# A nanobody against an eCIS core domain-containing protein

The target is an eCIS core domain-containing protein from Bacteroidota, possibly a single domain of it.

Target sequence: MKVRIKENSLLAKIAARKMKADKVAIVFGNTIHLHQTTRTEFLDNKEWVCHELKHVEQYKRNGFVVFICKYLFDWLKNGYYNNKFEVEARRSELEIEKIKTTEFI

Starting nanobody, numbered sequentially along the chain: QVQLQESGGGLVQAGGSLRLSCVASGRSISTDKMVWFRQAPGKERKFVAAIVDEFTRYAESVKGRFTISRDNAKNTVHLQMNSLKPEDTAVYYCHSYDTLNKDNYWGKGTQVTVSS

The predicted pose of the binder on its target:
């Protein structure tokens, strides 16, 4: 799987402000957008990488627009933490060896 | 200041059981990925078991013998070790991944020695 990393992303900066967070990674399609963390720092944090890679897979599996709609609907129903897509992403942190099959561009 | 403290190690005969505990202080670990690693003398630190939410994963060498569990009310993670073998002899380390701050924390370890 090929995944793009974008440092200093405006999208991630906006997300960081809304979440009142310093470091943010947010996925849009096949791109992981970073704010206040570098590519190297992010890639060294294997659990975080696995979490965001699951979101990339969710986009690929559902399609871009459909995933966004499903994510927001589940958020409204279950909240952020219990959002089924967030639960699935946290579970993927148990399998950090799967990072080896990803090419970061 | 975040601290992880392991306990429950000791000397046990092969076939016996031990229960390790890892108590966290300074923050809640209820949303963390918690991991047990072990390190035998002169060897690399190796994965043993992990838990995040209700999901668990085990090293093949310990499946069916070890059980990881979490008690969020006591801010504690346990490793129940049954049917112990001499090759389980190691220092066991508790590790916490903080999903909010993206930080990692390590305990100081507890010695487990399994005699034949």
């Amino acid at each position: 799987m090929k995944v793009r990393i974008k440092e200093n992303s405006l999208l991630a900066k906006i997300a960081a402000r809304k979440m009142k967070a310093d470091k943010v990674a947010i996925v849009f399609g096949n791109t992981i957008h970073l704010h206040q963390t570098t590519r190297t720092e992010f890639l060294d944090n294997k659990e975080w990488v696995c979490h965001e890679l699951k979101h990339v897979e969710q986009y690929k599996r559902n399609g871009f627009v459909v995933f966004i709609c499903k994510y927001l609907f589940d958020w409204l129903k279950n909240g952020y933490y219990n959002n089924k897509f967030e639960v699935e992403a946290r579970r993927s942190e148990l399998e950090i060896e799967k990072i080896k099959t990803t090419e970061f561009i | 200041q975040v601290q992880l403290q392991e306990s429950g190690g000791g000397l046990v005969q092969a076939g016996g059981s031990l229960r390790l505990s890892c108590v966290a202080s300074g923050r809640s670990i209820s949303t963390d990925k918690m991991v047990w690693f072990r390190q035998a003398p002169g060897k690399e630190r190796k994965f043993v078991a992990a838990i995040v939410d209700e999901f668990t994963r085990y090293a093949e060498s310990v499946k069916g013998r070890f059980t990881i569990s979490r008690d969020n009310a006591k801010n504690t993670v346990h490793l129940q070790m049954n049917s112990l073998k001499p090759e389980d002899t190691a220092v066991y380390y508790c590790h916490s991944y903080d999903t909010l701050n993206k930080d990692n924390y390590w305990g100081k370890g507890t010695q487990v020695t399994v005699s034949s």

The site spans a helical stretch from V87 to E97, which mixes charged and hydrophobic side chains, a patch formed by N45, E47 and W48, and the loop residues K23 and Y81. The binder's CDR2 lies along that stretch, CDR1 reaches Y81, E47 and E93, and CDR3 covers the N45 patch. Every structure and outcome here is computed, and nothing has been measured. Each mutant is built on the current lead and compared with it, and all swaps are in the binder.

## CDR3 at the N45 patch

Per the model, K102→H with N104→S probably enhances recognition of the target. Like the lysine, H102 rests against target W48 and hydrogen-bonds to N45 through its backbone, while S104 gives up a faint touch on target E47. A ring may suit the tryptophan better, but neither swap is isolated. Both carry forward.

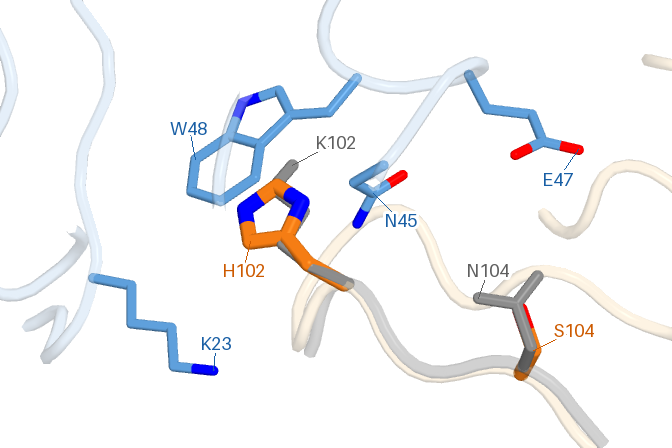
K102→H and N104→S near target K23, N45, E47 and W48, with old side chains gray, new ones orange and target residues blue. Here and below, any dashes link polar atoms that lie close in one sampled model; the text goes by what most predictions agree on, which may be fewer bonds.

## CDR2 and its neighbors along the helix

Following T31→G and F55→L, the binder is predicted to bind much more weakly. In the current lead, T31 leans on target Y81 and F55 covers target V87 and R91. Both swaps remove side-chain surface, but the mutant has no reliable pose to show which loss matters.

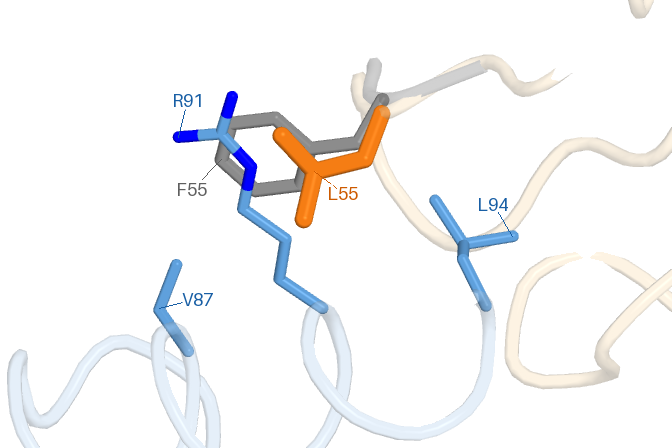
F55→L, laid onto the earlier design's pose, with target V87, R91 and L94.

The S30→N, I51→L, F55→L mutant is one to drop, with far worse predicted binding. The model cannot place it with confidence. S30 and I51 only graze target Y81 and L94, respectively, so suspicion falls on the repeated loss of the F55 ring.

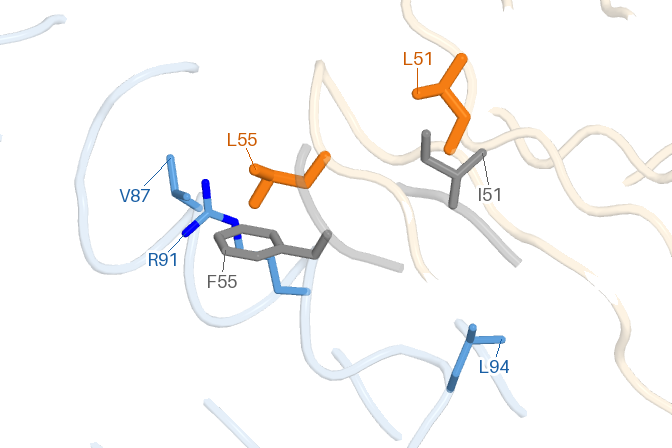
F55→L and I51→L beside target V87, R91 and L94.

Following V52→Y, R57→Y and Y97→N, the modelled complex shows severely impaired binding. No dependable pose emerges. Tyrosine may crowd the spot where V52 meets target R90 and L94, and it cannot replace R57's salt bridge to target E97. Asparagine also removes the ring lying against target N45 and E47.

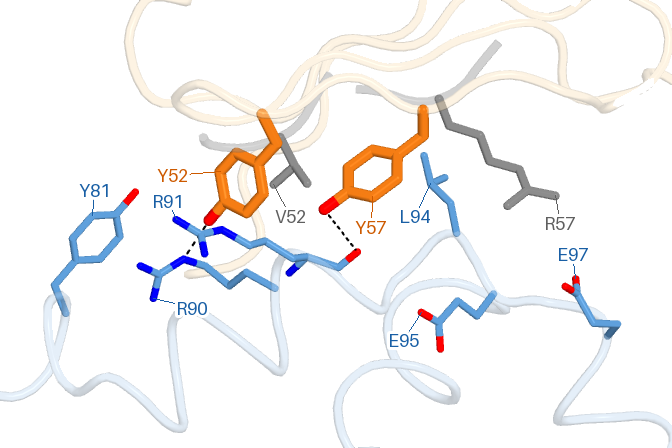
V52→Y and R57→Y with target Y81, R90, R91, L94, E95 and E97.

Per the model, V52→L with F55→M probably impairs recognition. L52 keeps target R90 and L94, while M55 keeps R91 but trades V87 for L94. Elsewhere, binder K33 gains contact with target L94 and binder D103 pairs with target K23, without making up the deficit. Greasy character alone seems insufficient, so shape probably matters.

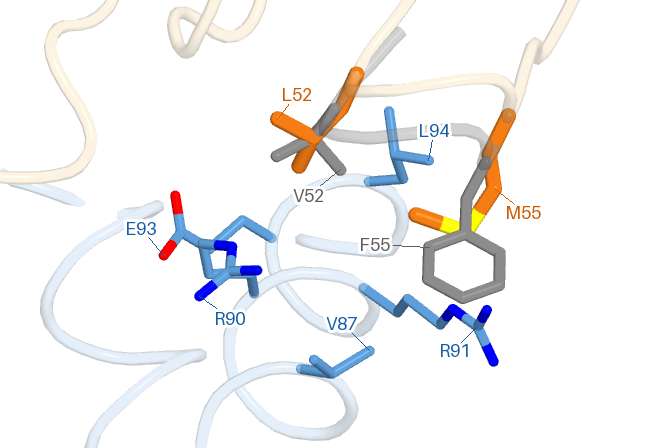
V52→L and F55→M against target V87, R90, R91, E93 and L94.

Following T31→S, K33→H and Y97→H, the binder is expected to bind more weakly. S31 only brushes target Y81. H33 reaches target E93 and L94 but loses the lysine's salt bridge to E47, and H97 keeps target E47 while letting go of N45. Binder F47, H95 and T99 gain contacts, but V52 and R57 slip off target L94 and the bridge to E97 breaks, suggesting a shifted fit.

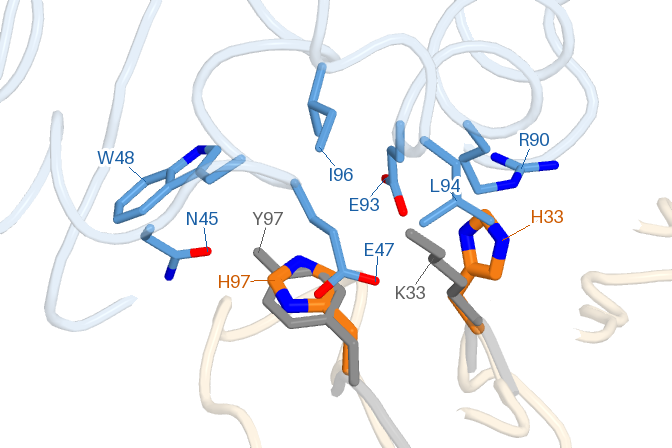
K33→H and Y97→H among target N45, E47, W48, R90, E93, L94 and I96.

The F55→Q, Y97→M mutant is set aside, as its computed binding is far worse. Its placement is uncertain. Flexible chains replace the rings that cover target V87 and R91 on one side and N45 and E47 on the other, and either loss could be responsible.

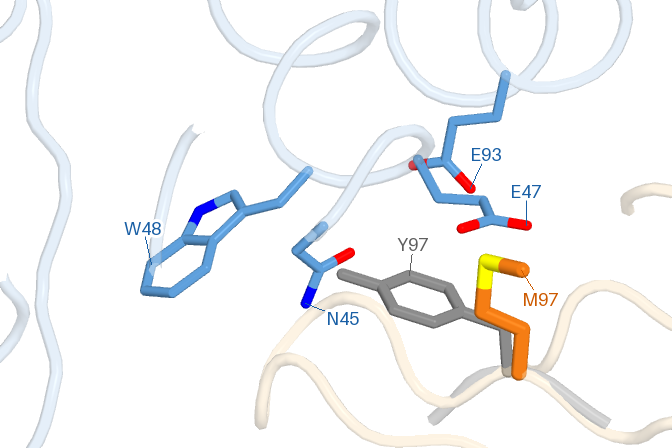
Y97→M, laid onto the earlier design's pose, with target N45, E47, W48 and E93.

Following D53→T, F55→G and R57→Y, the complex shows greatly impaired binding in the prediction. The model finds no settled arrangement. In the current lead, D53 hydrogen-bonds to target Y81 and pairs with R90, while R57 pairs with target E97. This mutant strips both charges from CDR2 along with the F55 ring.

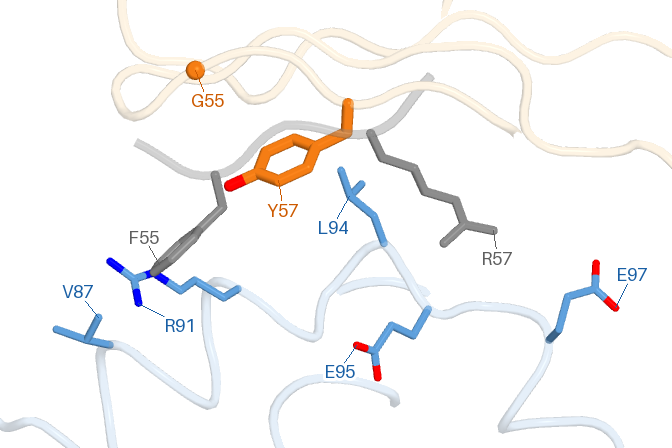
R57→Y and F55→G near target V87, R91, L94, E95 and E97.

## CDR3 and the flanks of the helix

Per the model, S104→H probably enhances recognition by a large margin. Serine has no lasting contact, whereas the longer histidine hydrogen-bonds to target N45. Binder Y97 leaves N45 to lie against target W48 and hydrogen-bond to its backbone, and K33 gains target L94. This lone swap earns the credit, perhaps by taking over N45 and freeing Y97, and it joins the current lead.

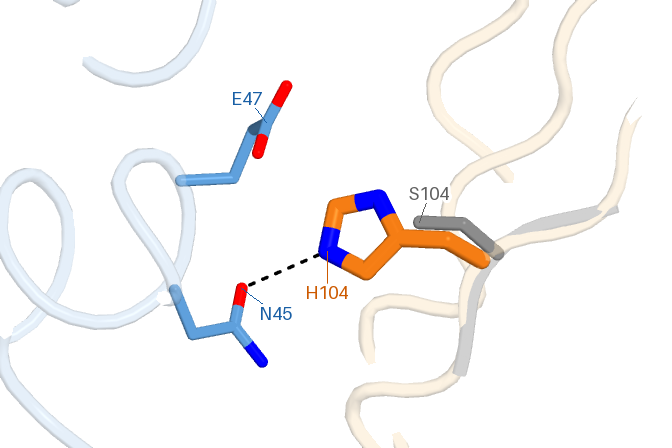
S104→H beside target N45 and E47.

Following L100→F and H104→S, predicted binding is weaker. F100 reaches target Y81, where leucine makes no regular contact. However, S104 loses the hydrogen bond to target N45, and binder Y97 slides back from W48 to N45. The reversal at 104 probably explains the decline, leaving the value of F100 open.

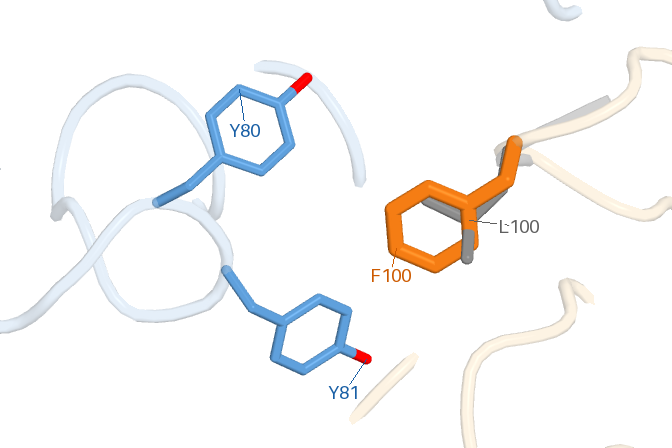
L100→F near target Y80 and Y81.

The T56→F, D103→I mutant is dropped, with worse modelled binding. Position 56 only skims target L94 with either side chain, while isoleucine forfeits D103's salt bridge to target K23. That lost charge pair is the likelier cause.

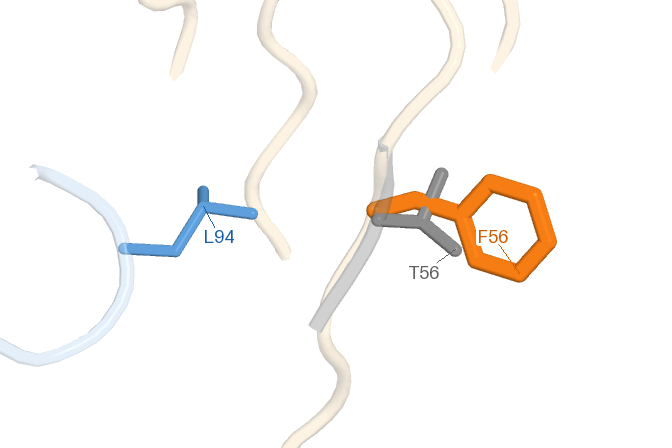
T56→F beside target L94.

Following V52→Q, Y97→L and H102→M, the computed complex shows sharply impaired binding. It lacks a trustworthy pose. Glutamine puts a polar group beside target L94, leucine removes the Y97 ring and its hydrogen bond to the target W48 backbone, and methionine removes the other ring against W48.

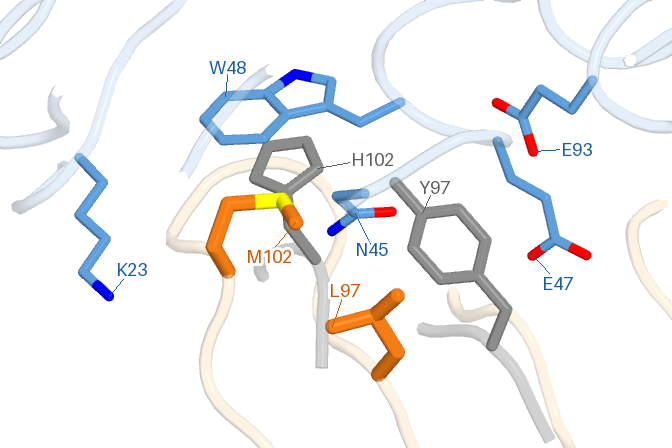
H102→M and Y97→L with target K23, N45, E47, W48 and E93.

Per the model, V52→E, F55→E and D103→Q together probably impair recognition severely. Acids might seem to suit target R90 and R91, but no convincing pose results. Positions 52 and 55 also cover target L94 and V87, where burying charge is likely costly, and glutamine cannot keep the salt bridge to target K23.

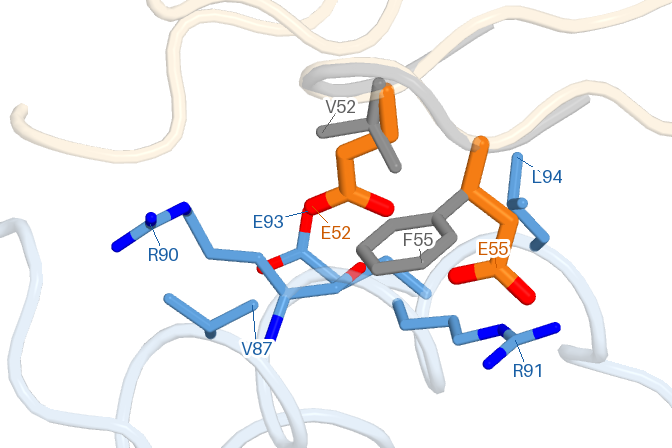
V52→E and F55→E, laid onto the earlier design's pose, with target V87, R90, R91, E93 and L94.

## Around Y81, R90 and L94

Following T31→R, the binder is predicted to bind about as strongly as before. Arginine leans on target Y81 as threonine does, and its charge finds no partner. The current lead keeps T31.

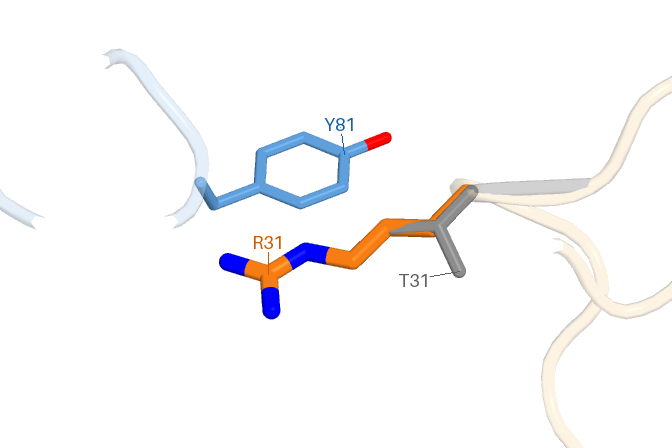
T31→R against target Y81.

The I51→L, F55→Y, T99→Q mutant is a keeper, with better predicted binding. L51 still only grazes target L94, and Y55 preserves the ring over target V87 and R91. Where threonine hardly reaches, Q99 lies along target R90 and hydrogen-bonds to E93, although binder Y97 loses its bond to the target W48 backbone. Q99 is the plausible source of the gain, but it is not isolated, and all three swaps carry forward.

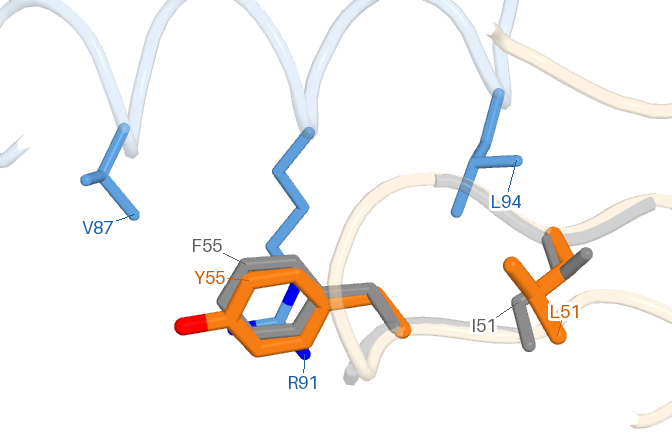
F55→Y and I51→L near target V87, R91 and L94.

Following T56→Q, the modelled complex shows essentially unchanged binding. Glutamine, like threonine, only brushes target L94, and binder Y97 loses contact with target E93 at no evident cost. The swap is not kept.

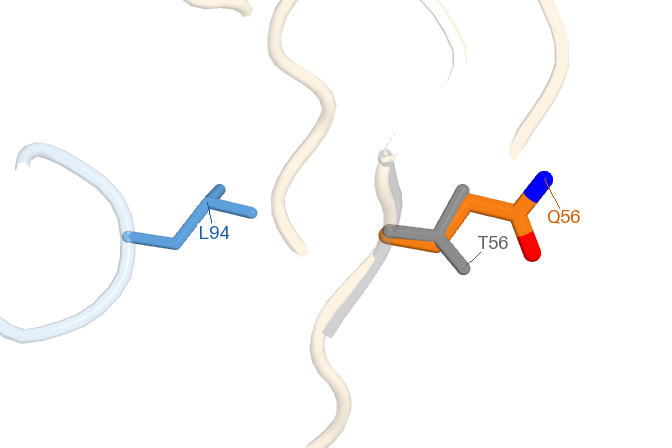
T56→Q beside target L94.

Per the model, K33→N with D53→L probably impairs recognition greatly. N33 hydrogen-bonds to target E93 but loses the salt bridge to E47. L53 merely skims target Y81, V87 and R90, giving up aspartate's hydrogen bond and salt bridge. Binder Q99 settles closer to target E93, but V52 loses R90, R57 loses E97 and Y97 loses E93. The original charges probably help hold the loops in register.

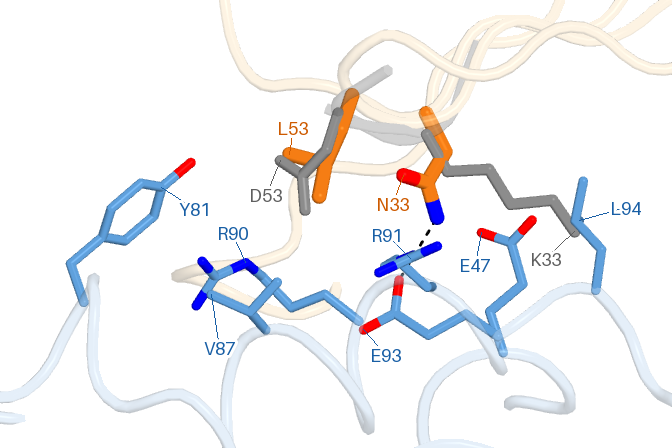
K33→N and D53→L among target E47, Y81, V87, R90, R91, E93 and L94.

## The whole interface

The best design carries I51→L, F55→Y, T99→Q, K102→H and N104→H. It is predicted to bind far better than the start, with a confidently modelled interface.

Final sequence: QVQLQESGGGLVQAGGSLRLSCVASGRSISTDKMVWFRQAPGKERKFVAALVDEYTRYAESVKGRFTISRDNAKNTVHLQMNSLKPEDTAVYYCHSYDQLNHDHYWGKGTQVTVSS

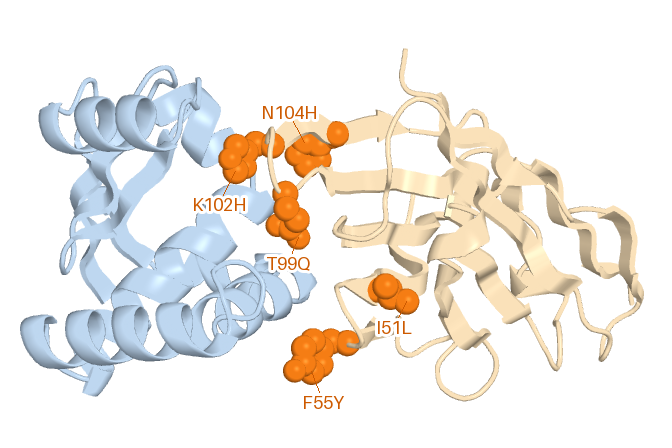
The final complex, with the target pale blue, the binder pale orange and side chains that differ from the start as orange spheres.

Along the helix, the predictions favor a compact valine at binder 52 against target R90 and L94, an aromatic ring at 55 over V87 and R91, and a glutamine at 99 reaching E93. They favor complementary charges, with binder K33 facing target E47, D53 facing R90, R57 facing E97 and probably D103 near K23. At the N45 patch they favor tyrosine at binder 97 and histidine at 102 against target W48. The clearest single gain is a histidine at 104 that hydrogen-bonds to target N45.

Binder positions 31 and 56 tolerate arginine and glutamine, respectively, without predicted benefit. The predictions argue against removing the rings at 55 and 97, making 52 larger or polar, neutralizing the salt bridges and shortening 104. Most of these warnings come from combined swaps, so they are firmer as a pattern than for any one position.